Editing a minibinder against a polymerase beta nucleotidyltransferase domain-containing protein

Target, from Pseudomonadota: MHAALETLTLSPEQLEIIRQILHRHVPQYAVWAFGSRTKGTAKPYSDLDLAVITTREPLPLSVHADLTDAFSESDLPWKVDLADWQLLSEAFRTEIAKHYVVLQKADKTNRLPENPRPPKH

Starting 90-residue binder: MLSFDELLDRIEAAIAAGDASPAEIVERYLDELRPFFGDEDATRRFPRRVSRASKEWARRQGITDDLEAYLVQERARDEAFDLWVEAARQ

Modelled complex:
Amino acid sequence: MHAALETLTLSPEQLEIIRQILHRHVPQYAVWAFGSRTKGTAKPYSDLDLAVITTREPLPLSVHADLTDAFSESDLPWKVDLADWQLLSEAFRTEIAKHYVVLQKADKTNRLPENPRPPKH
Amino acid sequence: MLSFDELLDRIEAAIAAGDASPAEIVERYLDELRPFFGDEDATRRFPRRVSRASKEWARRQGITDDLEAYLVQERARDEAFDLWVEAARQ
């Protein structure tokens, strides 16, 4: 279930930091938030759980590493945990799909040159 | 008496070793942590370090299912930090 952005337990400043990092590193991918911060059960120390919605191949290891480093170097006070959709089990994908917030929509115009068109999520 | 940094290093390493749960490790160190319960810097830093160590702890538990590992890690981290929060109220 796609939940509204305002259910996310983040400040507007924190959301802006997250969006800038995502747009810089993975602008072509949809990114969903899931977990406690989307369900109103987050504590002040809760991780932010993000899924990058990869469609055919997982992120290149360098892209994943650069994205992880960008979050670690940011002013965010908690850990940002990144999941790569292609690397998740079907059971985990199903669990995420029950309740998530869209932080970034896929942008087809920024796609890297690839073979067949990836499916949308 | 250990500094907060030295104490955090010990707690994180002990959790990451995987032999005892994050909550069991934090409980063992509560008396040593007590001088830091009112410290704003310590309160900001403890959860990130415990969260990092709890993820490694969960990886060492031999859980092969990724959803189960995620849920186990989340619970273990929350239980460990709740011990700090509860102890700090007293």
């Amino acid at each position: 279930m796609h939940a509204a952005l305002e259910t996310l337990t983040l400040s507007p400043e924190q959301l802006e930091i997250i969006r800038q990092i995502l747009h810089r590193h993975v602008p072509q991918y949809a990114v969903w938030a899931f977990g406690s911060r989307t369900k109103g059960t987050a504590k002040p120390y809760s991780d932010l759980d993000l899924a990058v919605i990869t469609t055919r191949e997982p992120l290149p290891l360098s892209v994943h590493a650069d994205l992880t480093d960008a979050f670690s170097e940011s002013d965010l006070p908690w850990k940002v945990d990144l999941a790569d959709w292609q690397l998740l089990s079907e059971a985990f994908r199903t669990e995420i799909a029950k309740h998530y917030v869209v932080l970034q929509k896929a942008d087809k115009t920024n796609r890297l040159p690839e073979n067949p068109r990836p499916p949308k999520h | 008496m250990l500094s907060f940094d030295e104490l955090l290093d010990r707690i994180e390493a002990a959790i990451a070793a995987g032999d005892a749960s994050p909550a069991e490790i934090v409980e063992r160190y509560l008396d040593e942590l007590r001088p830091f319960f009112g410290d704003e810097d310590a309160t900001r830093r403890f959860p990130r370090r415990v969260s990092r160590a709890s993820k490694e702890w969960a990886r060492r538990q031999g859980i092969t299912d990724d959803l189960e590992a995620y849920l186990v890690q989340e619970r273990a981290r929350d239980e460990a930090f709740d011990l700090w929060v509860e102890a700090a109220r007293q």

The binder's third and fourth helices face a site that includes target loop residues Y45, D47 and L76 to K79, strand residues D49 and D81, and helical F92 and E95. All structures and binding outcomes here are predictions from computer-built interfaces, not measurements. Each round edits the parent sequence, the best design so far, which changes only where stated.

1. Q: Binder D78, in helix 4, only grazes target Y45. Is D78S predicted to bind more strongly? A: No, it appears to bind far more weakly. No reliable binding arrangement emerges, and the faint original contact does not explain why.

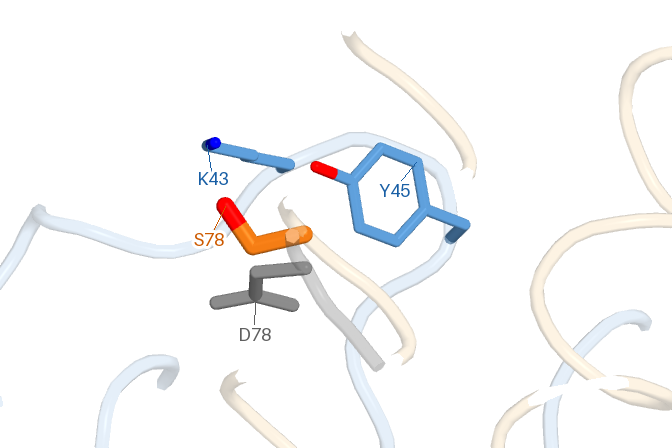
D78S laid onto the parent's pose near target K43 and Y45, with the old side chain gray, the new one orange and target residues blue. The close-ups each come from a single predicted structure, whose polar contacts are dashed; only those that persist from model to model count as bonds in the text.

2. Q: Binder loop residue D39 has no steady target contact, while in helix 4, L67 lies against target F92 and E95, and F81 against Y45. Does D39E/L67V/F81W improve predicted binding? A: No, it is a large regression. The binder cannot be placed with confidence, and no single edit can be blamed.

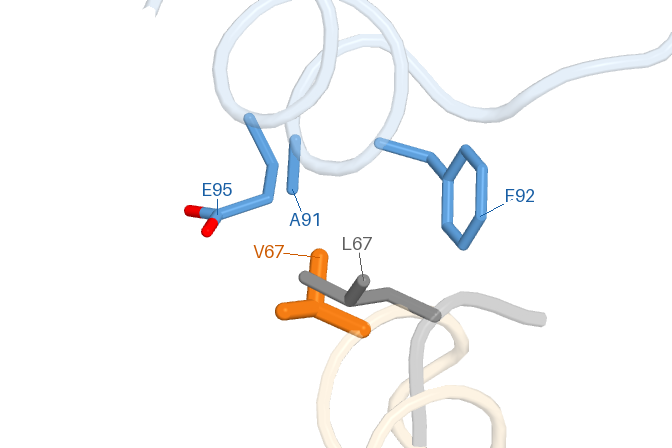
L67V with target A91, F92 and E95.

3. Q: Binder D66, in helix 4, hydrogen-bonds to target S89's side chain and backbone and rests against S89 and F92. Is predicted binding preserved, improved or reduced following D66E? A: Greatly reduced. E66 keeps the hydrogen bonds but stops packing against S89. Binder R48 loses target P77, and binder D82 its bond to Y45, so the extra methylene may disturb the wider fit.

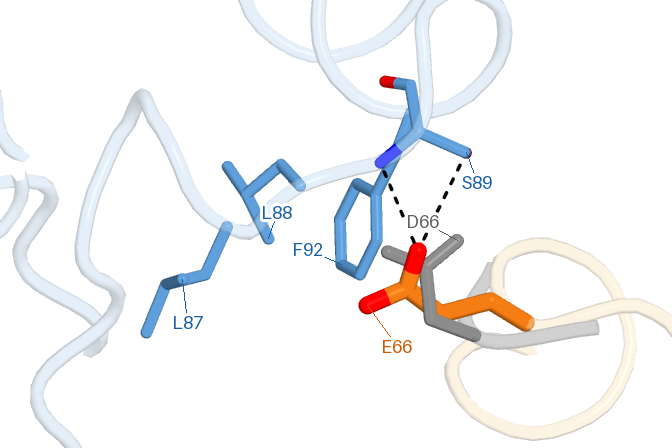
D66E with target L87, L88, S89 and F92.

4. Q: In helix 3, binder R48 bonds to target L76's backbone and touches P77 and W78, while K55 forms a salt bridge with D81 near K79. Binder L67 meets F92 and E95. Is R48K/K55R/L67V predicted to bind more strongly? A: No, more weakly. K48 adds a bond to target S72's backbone, R55 keeps the bridge, and V67 trades E95 for A91. Valine's shorter reach may matter, but it is not tested alone.

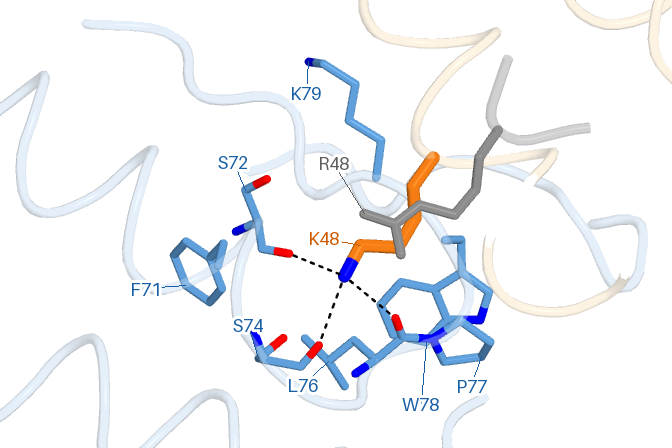
R48K with target S72, L76, P77 and W78.

5. Q: Binder L67 sits against target F92 and E95. Does L67K improve predicted binding? A: No, it regresses sharply. No dependable pose forms. Although lysine could pair with E95, a charge is probably unwelcome against F92's ring.

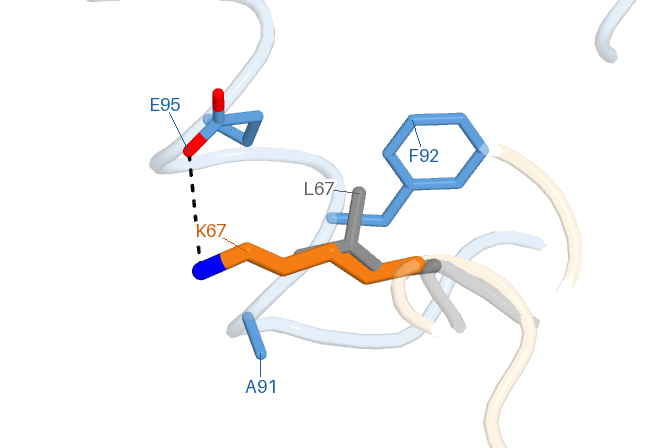
L67K with target A91, F92 and E95.

6. Q: Binder F81 leans on target Y45. What happens to predicted binding following F81L? A: It improves. L81 keeps that contact, perhaps fitting the tyrosine more comfortably than a rigid ring does. F81L joins the parent sequence.

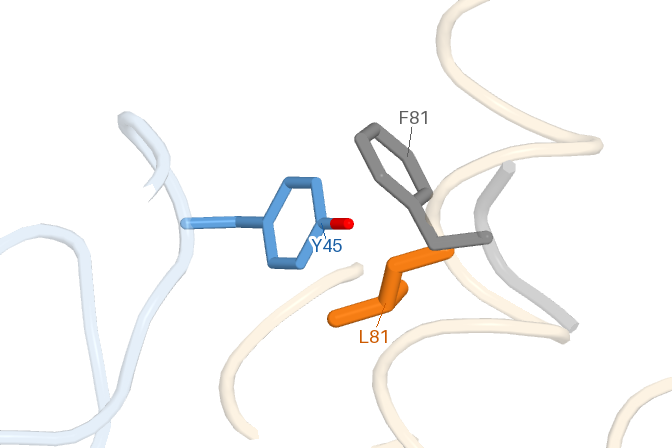
F81L with target Y45.

7. Q: Binder P47, in helix 3, also touches target Y45. Is P47V predicted to bind more strongly? A: Yes. V47 reaches both Y45 and W78, although binder R48 loses a contact with target S72. Bridging two aromatic residues with a small hydrophobic group plausibly explains the gain. P47V is carried forward.

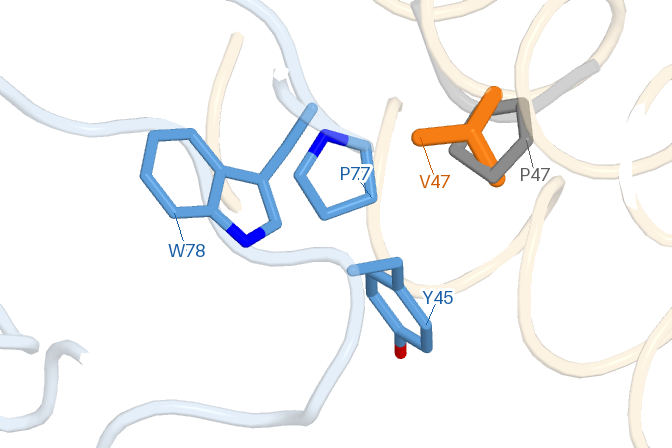
P47V with target Y45, P77 and W78.

8. Q: Binder R48 now hydrogen-bonds to the backbone of target S72, S74 and L76 and to S74's side chain, and lies against L76 and W78. Does R48H improve predicted binding? A: No; it is neither better nor worse. H48 bonds to the L76 and W78 backbone and still touches W78, suggesting that arginine's network is replaceable.

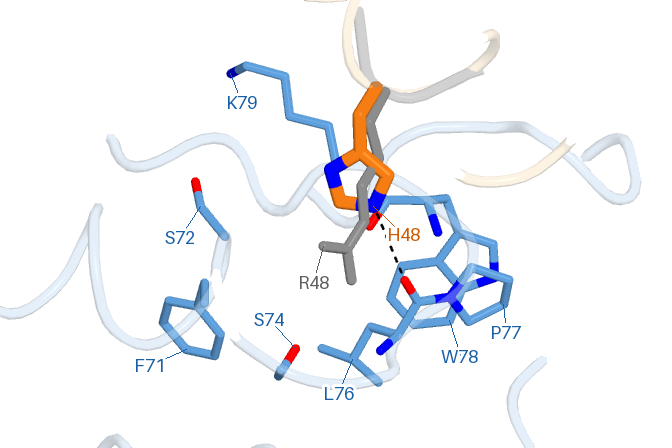
R48H with target S72, S74, L76 and W78.

9. Q: Binder V47 spans target Y45 and W78, and R48 grips the S72 to W78 stretch. In helix 4, binder D82 pairs with target K43 and hydrogen-bonds to Y45. How does predicted binding fare following V47P/R48L/D82P? A: It is greatly reduced. P47 touches only Y45, L48 only W78, and P82 rests on Y45 without either polar link. Binder K55 also stops packing against target D81. Undoing P47V and adding a helix-straining proline at 82 are plausible causes, though neither is isolated.

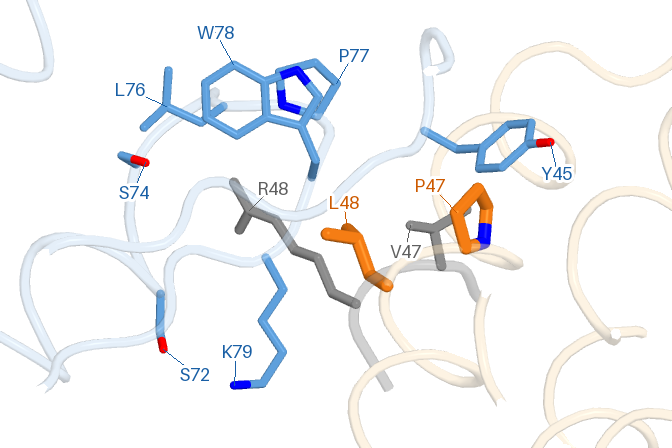
V47P and R48L with target Y45, L76, P77 and W78.

10. Q: Binder R48 and D82 have those same contacts, and Q73, in helix 4, just brushes target D47. Is R48L/Q73Y/D82E predicted to bind more strongly? A: Yes, it appears to. L48 nestles against target W78 and K79, while binder R44 takes up backbone bonds to S74 and L76. Y73 touches and hydrogen-bonds to D47, and E82 keeps the Y45 bond without the K43 bridge. The credit cannot be divided, but R48L alone seems unlikely to explain round 9. All three edits enter the parent sequence.

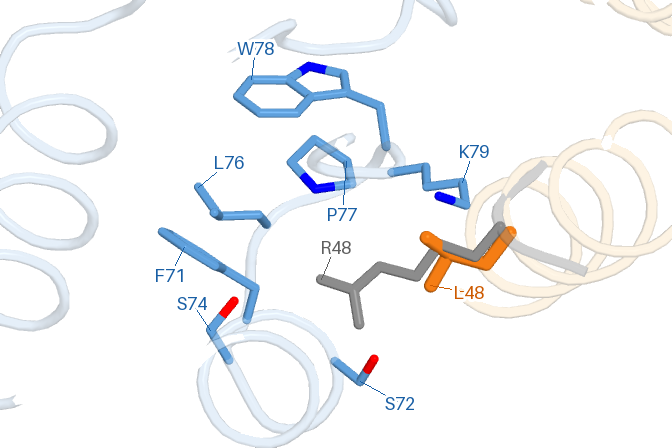
R48L with target S74, L76, W78 and K79.

11. Q: Binder V47 contacts target Y45 and W78. Does V47Y improve predicted binding? A: No, it is a regression. Y47 retains only Y45, binder R44 loses its bond to S74, and binder S51 leaves K79. The ring is probably too bulky for this spot.

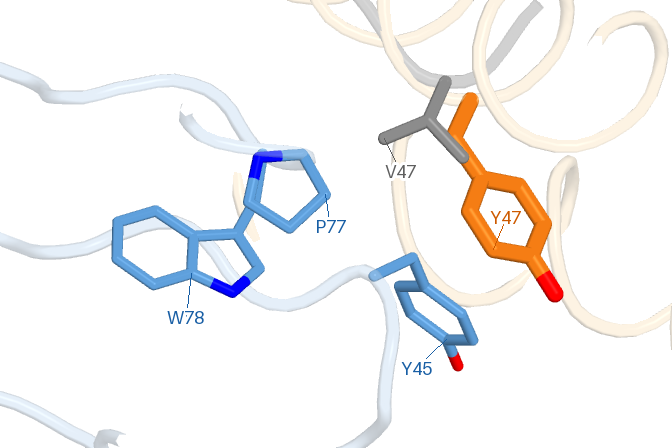
V47Y with target Y45, P77 and W78.

12. Q: Binder L67 still meets target F92 and E95. Is predicted binding preserved, improved or reduced following L67M? A: Preserved. M67 keeps both contacts and adds A91, suggesting that another long, nonpolar side chain serves equally well.

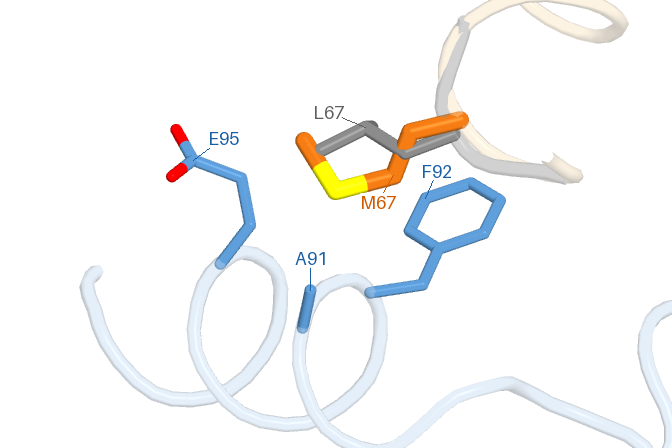
L67M with target A91, F92 and E95.

13. Q: Binder R77, in helix 4, lies against target D47 and forms a salt bridge with it. Is R77H predicted to bind more strongly? A: No, it appears comparable. H77 hydrogen-bonds to D47 and touches S46. Binder V47 loses W78, and D78 and E82 lose Y45, but binder T43 gains Y45 and D78 gains target K43. These exchanges may roughly cancel.

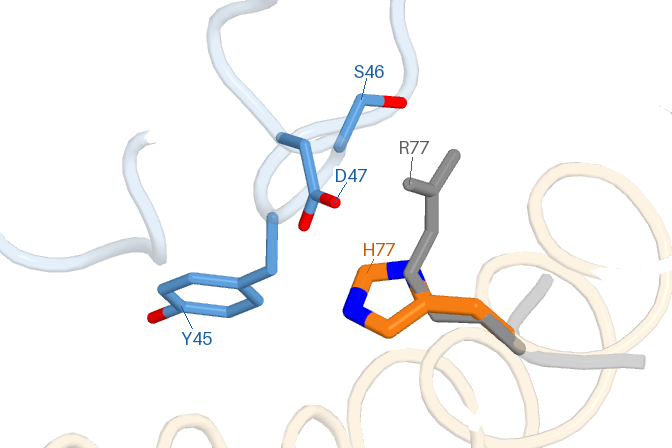
R77H with target Y45, S46 and D47.

14. Q: Binder Y70, in helix 4, fits against target F34, D49 and F92 and hydrogen-bonds to D49. Does Y70I improve predicted binding? A: No, it regresses. I70 touches only F92, and binder E74 now sits near the like-charged D49. Isoleucine has neither ring nor hydroxyl, and both probably help here.

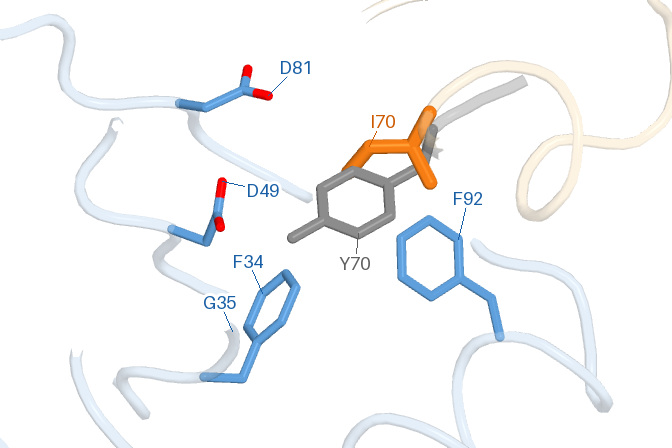
Y70I with target F34, D49 and F92.

15. Q: Binder V85, in helix 4, rests on target Y45. What becomes of predicted binding following V85N? A: It is preserved. N85 makes the same contact, so this position apparently need not be hydrophobic.

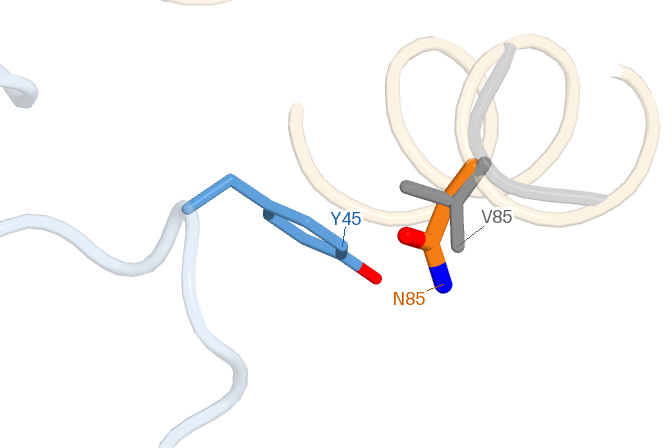
V85N with target Y45.

16. Q: Binder E74, in helix 4, makes only glancing contact with target S36. Is E74L predicted to bind more strongly? A: No, far more weakly. The binder shifts, L74 skims target A83, and binder V47 and D78 lose W78 and Y45, respectively. The local contacts do not explain why it moves.

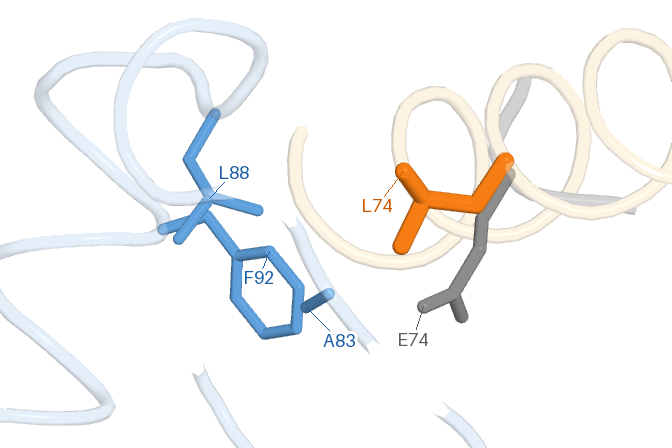
E74L with target A83, L88 and F92, the old binder laid onto the new pose.

17. Q: Binder S51, in helix 3, touches target K79; K55 pairs with D81 near K79; and V85 meets Y45. Does S51D/K55R/V85N improve predicted binding? A: No, it is a large regression, and no trustworthy pose emerges. V85N was tolerated alone, which casts suspicion on the other edits. D51 might be repelled by nearby target D47 and D81, but that remains a guess.

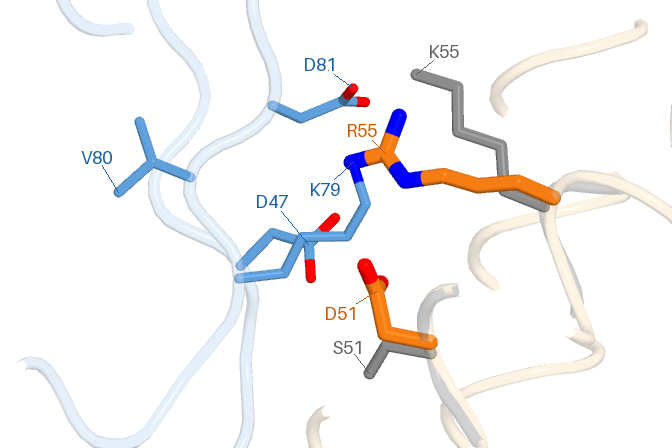
S51D and K55R laid onto the parent's pose, with target D47, K79 and D81.

The best design is the round 10 parent sequence, P47V/R48L/Q73Y/F81L/D82E. It has a confidently modelled interface and is predicted to bind far better than the start.

Final binder: MLSFDELLDRIEAAIAAGDASPAEIVERYLDELRPFFGDEDATRRFVLRVSRASKEWARRQGITDDLEAYLVYERARDEALELWVEAARQ

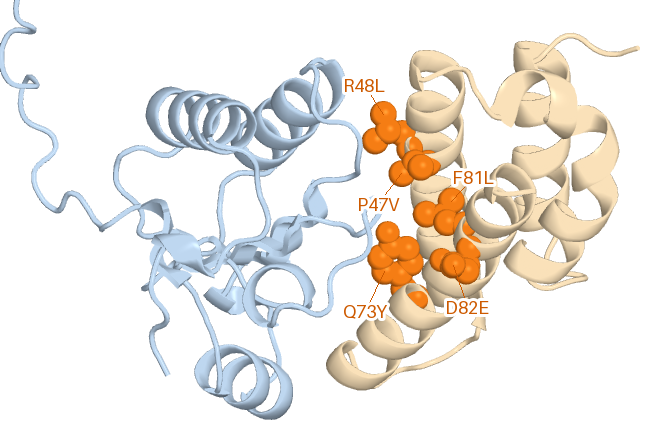
The final complex, with the target pale blue, the binder pale orange and side chains that differ from the start as orange spheres.

Against this target, the predictions favor modest hydrophobic side chains around target Y45 and W78: valine over proline or tyrosine at binder 47, and leucine over phenylalanine at 81. Target F92 is best met by leucine or methionine at binder 67 and by tyrosine at 70, which also bonds to D49.

Polar partners complete the favored interface: binder D66 for target S89, arginine or histidine at 77 for D47, K55 for D81, and R44 for the S74 and L76 backbone. Binder L48, Y73 and E82 are supported as a set, while position 85 accepts valine or asparagine.

The predictions argue against lengthening binder D66, putting lysine at 67 or isoleucine at 70, and, less directly, placing proline at 82 or aspartate at 51. They also favor keeping binder E74 and D78, whose replacements prove costly despite how little either touches the target.